A phenylalanine on a loop of the lasso peptide biosynthesis B2 protein from Microbulbifer elongatus offers its ring to a binder, beside a site built of strands and helices. The binder here is a three-helix minibinder of 76 residues.

Target: MTWLRDGQPRGRPQFKIVDIYRFFVSVGYAVLSKRLLHFRKIVSLADKSRKSAPPAGSVSIESLAALVRIFDWLRPFAFKKTDECFLYCWALSRFLGKYGIYPSWVFAVQEQPFAAHCWLQHESYVLTDIPFNLRRMTPILVI

Starting design: NKPLAEMSPEERLEFLAALLERAKRQLRELIARGADPKSIKQLEEAIEWIEEAESFVRNPRTSEAGLEVLRRFEAQ

Predicted starting complex, target first:
Amino acid sequence: MTWLRDGQPRGRPQFKIVDIYRFFVSVGYAVLSKRLLHFRKIVSLADKSRKSAPPAGSVSIESLAALVRIFDWLRPFAFKKTDECFLYCWALSRFLGKYGIYPSWVFAVQEQPFAAHCWLQHESYVLTDIPFNLRRMTPILVI
Amino acid sequence: NKPLAEMSPEERLEFLAALLERAKRQLRELIARGADPKSIKQLEEAIEWIEEAESFVRNPRTSEAGLEVLRRFEAQ
Repeated sequence: MTWLRDGQPRGRPQFKIVDIYRFFVSVGYAVLSKRLLHFRKIVSLADKSRKSAPPAGSVSIESLAALVRIFDWLRPFAFKKTDECFLYCWALSRFLGKYGIYPSWVFAVQEQPFAAHCWLQHESYVLTDIPFNLRRMTPILVI
Repeated sequence: NKPLAEMSPEERLEFLAALLERAKRQLRELIARGADPKSIKQLEEAIEWIEEAESFVRNPRTSEAGLEVLRRFEAQ
């Protein structure tokens, strides 16, 4: 597995006004739905969104990486990337959905010590994490 | 040790049930010894996710794309 953003520039990405609009709409929906809905309902909504999407054409890795970079640049203005992998993945999945991109949402556990973590993945690319940090995780659910 | 992607639904449910029992046992131990609330909450979240994974196996909603992602992860 490869980190999608490995070797990507750290500076400000190029983005349009529509990218800012889509970011805040997606984060607003993710934050509100996380506050109002149980985990299982959010998983159901994510599954439904993916299934109702038109069949995806080939996804350009370069385009996907550019979008994730825009999201990560804007994210600090909206919420902290603390210990909330669920909110991060949910908000990013909503954002990418605005561009017709629906990466897999992987839920995993580690046993010693017990910990839960989730990430977004497209093919062999991990969007949200450095793959080395995931090496001890056991995936239990993929949406 | 069979990869999860190669398990039958029945084998996956057995795996998840065993994992759930270990997690619940660990949670009882953490509570009994007065472990910090963050550790307890993290384990409670893990338990919730394992239970949802069981639900997905019983009522399959995962696409072939999702199964391919699991296979690629396990091949690493």

All structures and effects on binding come from computation, and none from measurement. That phenylalanine, the target's F114, lies against binder helices 1 and 2. Helix 2 continues across the target's F39, F107 and I140, while helix 3 covers P139 and V142. Each variant is compared with the parent, the best design so far. Mutations are always in the binder, and the partners they touch are in the target.

The first variant changes R to W at position 22 and I to W at position 50. R22, in helix 1, pairs with E111 and rests on F114; I50, in helix 2, touches V109 and I140. Predicted binding is far weaker. No reliable complex emerges, so a lost salt bridge and crowding by the large rings are only possible causes.

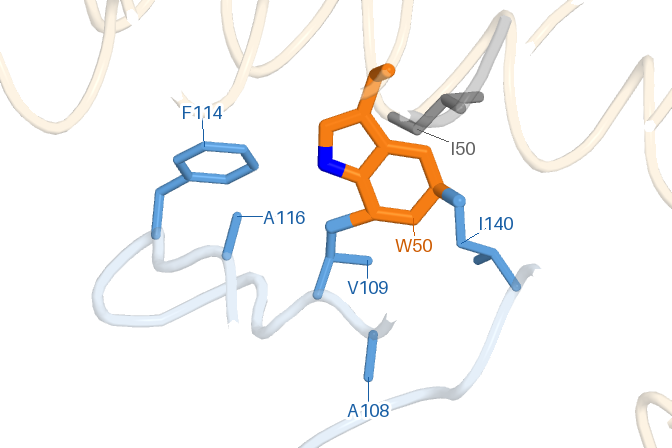
I to W at position 50 near target V109 and I140, with the old side chain gray, the new one orange and target residues blue. Here and below, any dashes link polar atoms that lie close in one sampled model; the text counts only contacts that most of the models share.

The next combines W to I at position 49, I to M at 50, R to W at 61 and T to Y at 62. W49 covers F39, F107 and A116 through C118, and I50 touches V109 and I140. The loop residues R61 and T62 hydrogen-bond to K51 and V142. This is expected to be a much weaker binder. I49 loses H117 and C118, M50 adds F114, and both hydrogen bonds disappear, but the causes cannot be separated.

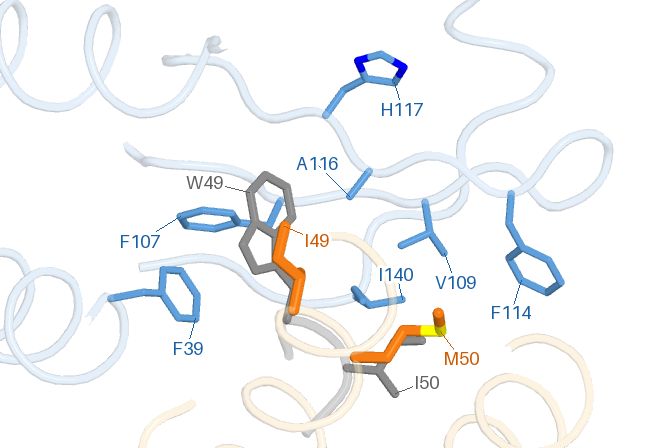
W to I at 49 and I to M at 50, with target F39, F107 and I140.

R to A at position 61 and R to A at 72 remove arginines that meet K51 and E123, respectively. Predicted affinity is essentially unchanged. A61 only grazes K51 and A72 touches S124, suggesting that neither long side chain is essential.

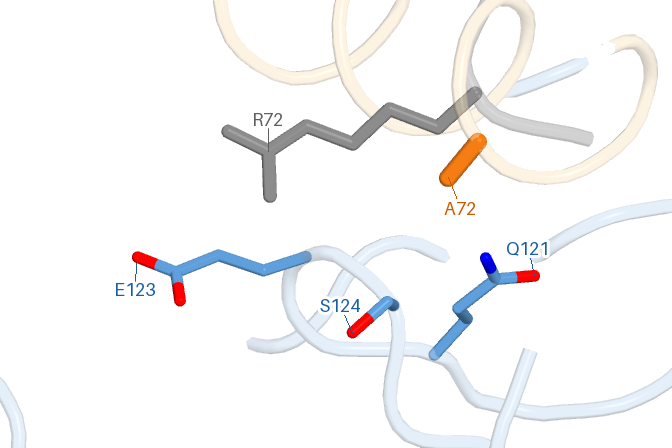
R to A at 72, with target E123 and S124.

L19 lies against V109, E111 and F114, while A65, in helix 3, hardly reaches R50 and S104. Changing L to W at position 19 and A to M at 65 is expected to reduce affinity. W19 adds Q110 and M65 reaches K51, so the contacts do not explain the decline.

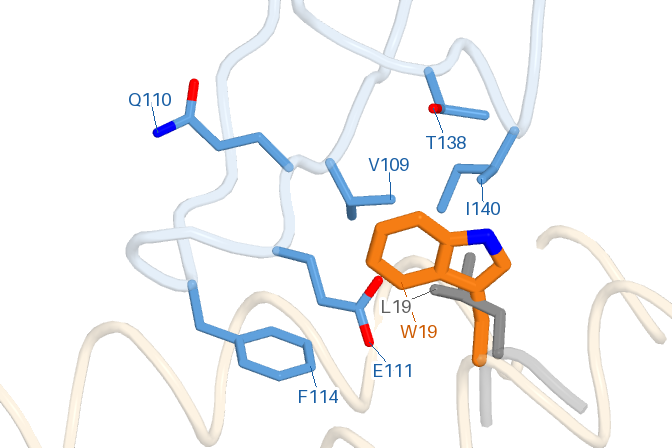
L to W at 19, with target V109, Q110, E111 and F114.

Another variant takes E to D at position 48, beside F39, and F to V at 73, where the ring touches M1, W119 and P139. The predicted stability of the complex holds level. D48 retains F39 and V73 keeps only P139, so the ring appears dispensable.

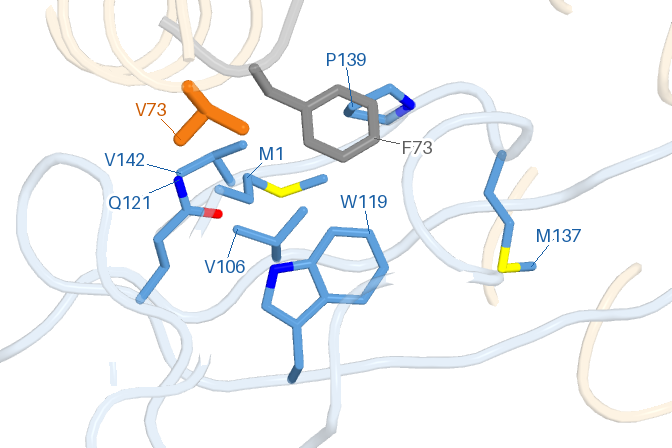
F to V at 73, with target M1, W119 and P139.

F15 rests on T138, and F56 spans V43, D47, L141 and I143. With F to A at position 15 and F to L at 56, predicted binding stays about the same. A15 loses steady contact and L56 keeps just L141, which may be the most useful part of that patch.

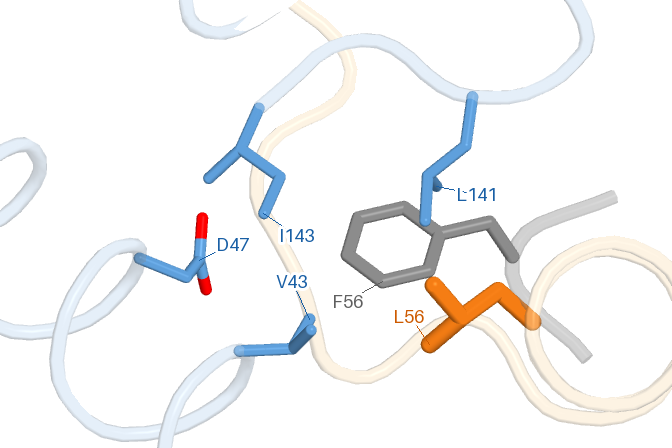
F to L at 56, with target V43, D47, L141 and I143.

F to L at position 15, over T138, is then paired with A to S at 53, over I140. No real change in affinity is expected. L15 merely brushes T138, while S53 stays on I140, probably because serine is small enough to fit.

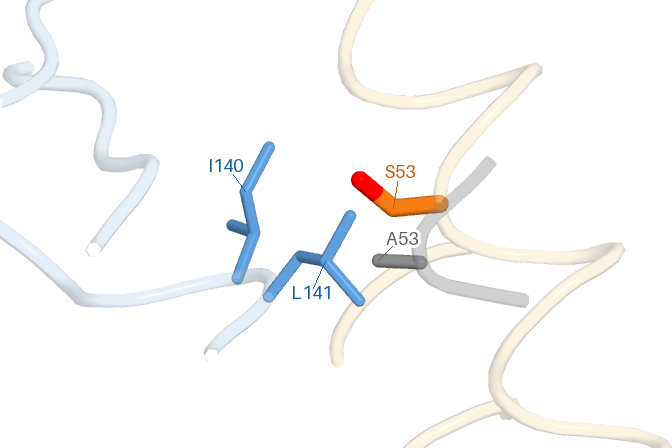
A to S at 53, with target I140 and L141.

The following variant introduces L to Y at position 19, A to E at 53, A to M at 65 and L to M at 70. L19 adjoins V109, E111 and F114, A53 covers I140, A65 is nearly free, and L70 touches P139. The set is predicted to destabilize the complex severely. The binder cannot be placed with confidence; a charge forced against nonpolar I140 is one plausible cause.

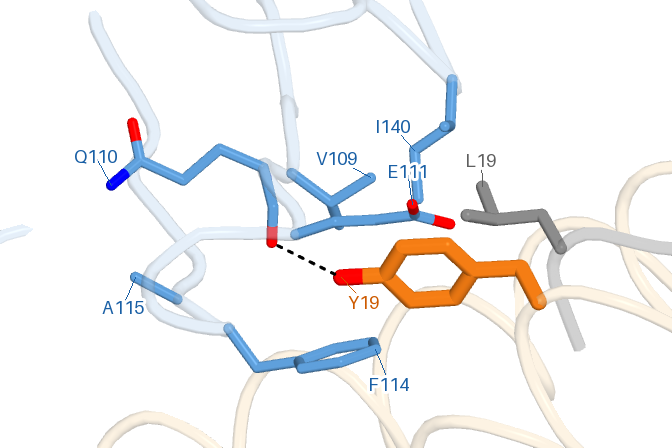
L to Y at 19, with target V109, E111 and F114.

W to I at position 49, in the patch around F107, returns with S to D at 63, a loop residue just brushing R50. Predicted binding matches the parent's. I49 touches F39, F107 and I140, and D63 finds no steady partner. The earlier setback involving I49 therefore probably arose from its companion mutations.

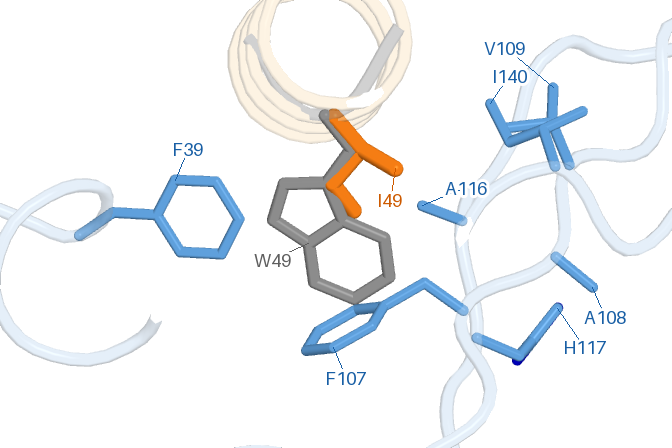
W to I at 49, with target F39, F107 and I140.

E52 lies on F39, R40 and V43, and G66, in helix 3, scarcely meets S104 and V142. E to L at position 52 with G to D at 66 is expected to enhance affinity, and this variant becomes the parent. L52 keeps those neighbors and adds L141, while D66 forms salt bridges with R50 and K51. Either could help: leucine suits a largely nonpolar patch, and aspartate complements the two positive charges.

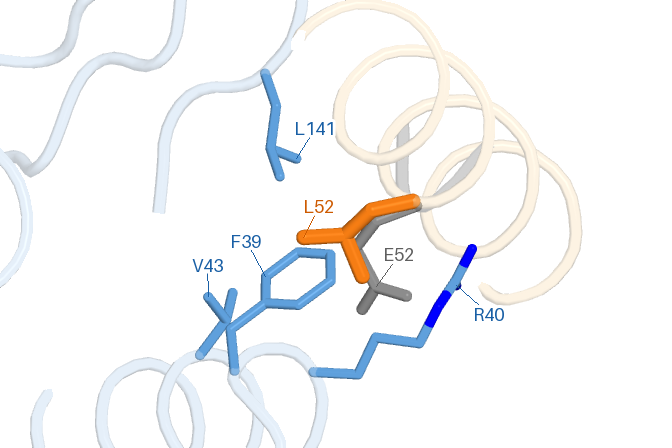
E to L at 52, with target F39, R40, V43 and L141.

On this parent come W to Y at position 49, around F107, and F to V at 73, against M1, W119, M137 and P139. Predicted binding is stronger, and both are carried forward. Y49 retains all of tryptophan's partners, V73 keeps W119 and P139, and the binder's A46 reaches F114 and A115. The smaller ring may let helix 2 settle better, though its effect is not isolated.

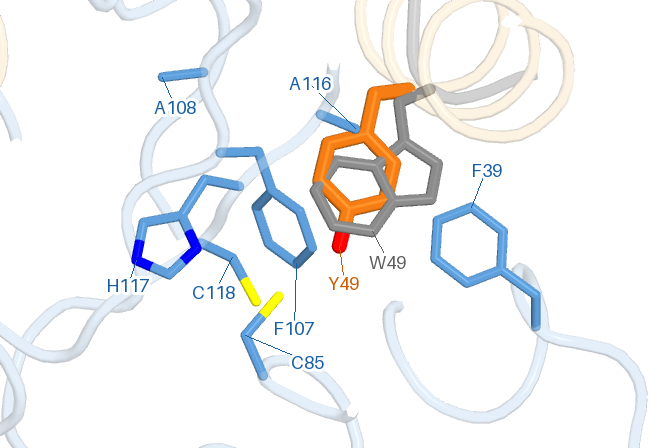
W to Y at 49, with target F39, F107, H117 and C118.

L to M at position 4, in a loop touching I140, accompanies V to I at 69, on S104 and V142. The variant is expected to bind much as its parent does. M4 keeps I140 and I69 adds Q121 and E123, to no evident benefit.

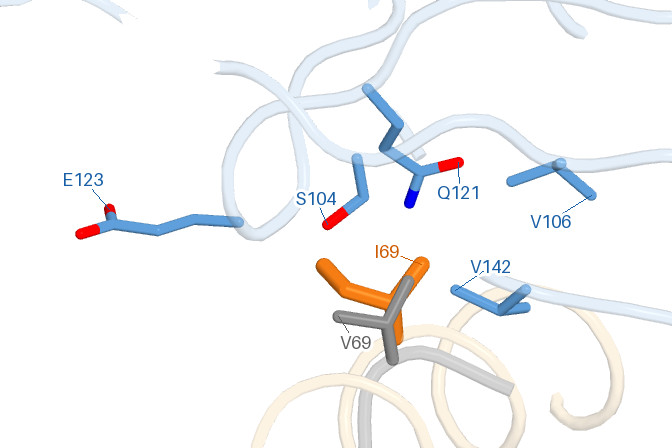
V to I at 69, with target S104, Q121, E123 and V142.

The next set is E to D at position 48, S to T at 63, V to I at 69 and L to M at 70. E48 and S63 only skim F39 and K51, respectively; V69 touches S104 and V142, and L70 touches P139 and V142. Together they are predicted to stabilize the complex, giving a new parent. D48 settles on F39 and T63 on K51, I69 adds Q121 and E123, and M70 adds L141. Since D48 and I69 appeared in neutral variants, the gain may come from T63, M70 or the combination.

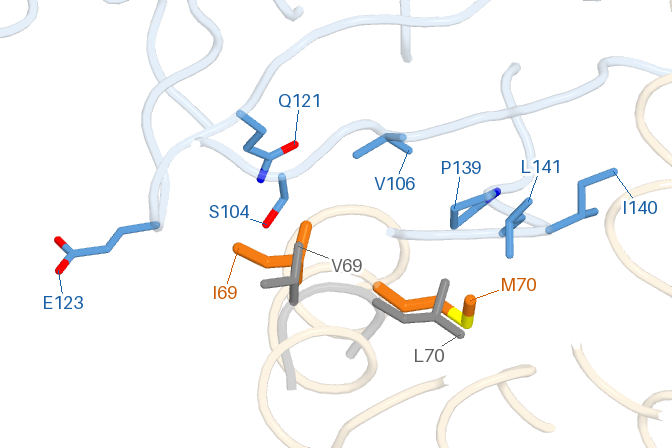
V to I at 69 and L to M at 70, with target Q121, P139 and L141.

R22 still pairs with E111 and leans on F114, and E74 touches P139. R to F at position 22 with E to T at 74 yields what is expected to be a weaker binder. F22 keeps only F114, and T74 hardly reaches P139. Loss of the salt bridge is a likely contributor, consistent with the tryptophan variant.

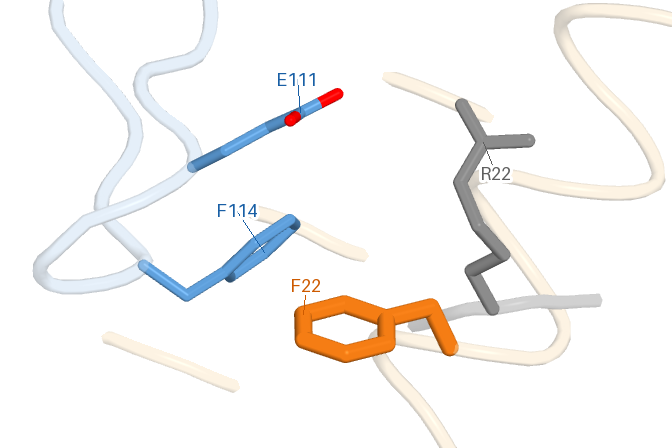
R to F at 22, with target E111 and F114.

I to L at position 50, on I140, comes with F to M at 56, over V43, D47, L141 and I143. Predicted affinity barely moves. L50 touches V109 and I140, and M56 keeps V43 and L141, so both sites seem to accept similar nonpolar groups.

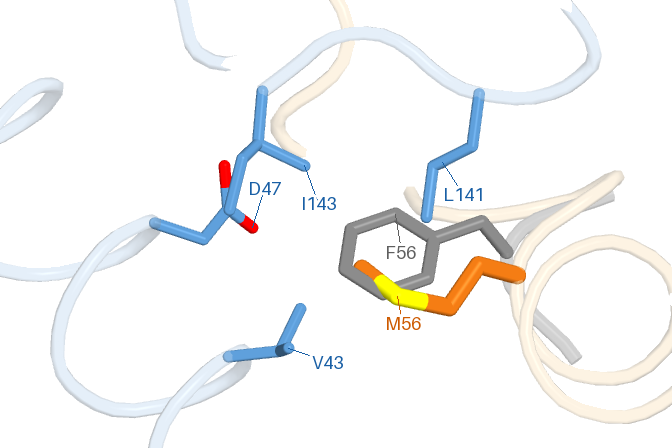
F to M at 56, with target V43, D47, L141 and I143.

F to E at position 56, on that same patch, is combined with I to G at 69, which contacts S104, Q121, E123 and V142. Affinity is expected to fall sharply. E56 retains only L141, and G69 almost loses touch. Leucine was tolerated at 56 with the same lone partner, which points to the charge near D47, or to glycine leaving a gap and loosening helix 3.

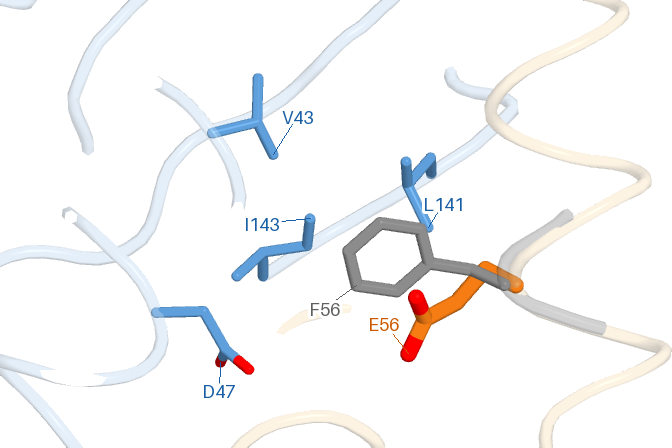
F to E at 56, with target V43, D47, L141 and I143.

E51 of the binder forms a salt bridge with R40, while V73 sits on M1, W119 and P139. After E to R at position 51 and V to T at 73, predicted binding is weaker. T73 keeps its partners and hydrogen-bonds to Q121, but R51 only grazes R40. Replacing attraction with like charges may be responsible.

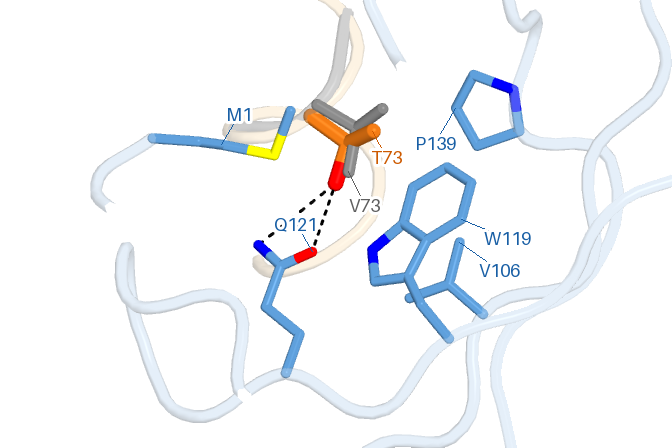
V to T at 73, with target W119, Q121 and P139.

L to R at position 19, against F114, joins L to Y at 52, among F39, V43 and L141. This is predicted to destabilize the complex greatly. R19 trades F114 for a salt bridge with E111. Y52 adds R40 and I143, while the binder's F56 loses V43 and D47. Lost nonpolar packing at 19 or crowding at 52 could explain it.

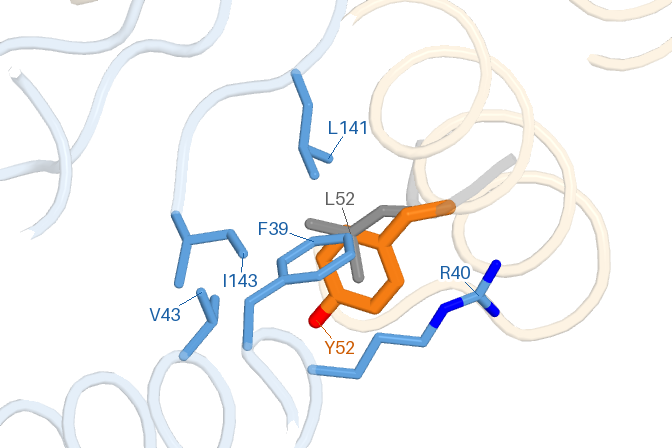
L to Y at 52, with target F39, R40, V43, L141 and I143.

The best design overall carries D48, Y49, L52, T63, D66, I69, M70 and V73. Its interface is modelled with confidence, and its predicted binding is far stronger than the starting design's.

Final design: NKPLAEMSPEERLEFLAALLERAKRQLRELIARGADPKSIKQLEEAIDYIELAESFVRNPRTTEADLEIMRRVEAQ

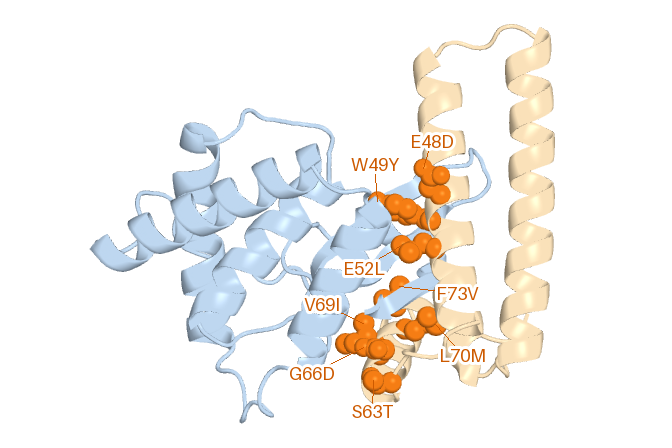
The final complex, with the target pale blue, the binder pale orange and side chains that differ from the start as orange spheres.

For this target, the predictions favor a nonpolar center bordered by complementary charges, although no mutation was tested alone. In the binder, that means leucine at 19 against F114, tyrosine at 49 against F107, isoleucine or leucine at 50 and a small residue at 53 over I140, and leucine at 52 with a nonpolar group at 56 around L141. Along helix 3, isoleucine at 69, methionine at 70 and valine at 73 cover the surface around V142 and P139. The favored charges are arginine at 22 for E111, glutamate at 51 for R40, and aspartate at 66 for R50 and K51. Large side chains at 15, 61 and 72 appear optional. The predictions argue against rings at 19, 22, 50 or 52, charges at 19, 53 or 56, a positive charge at 51, and glycine at 69.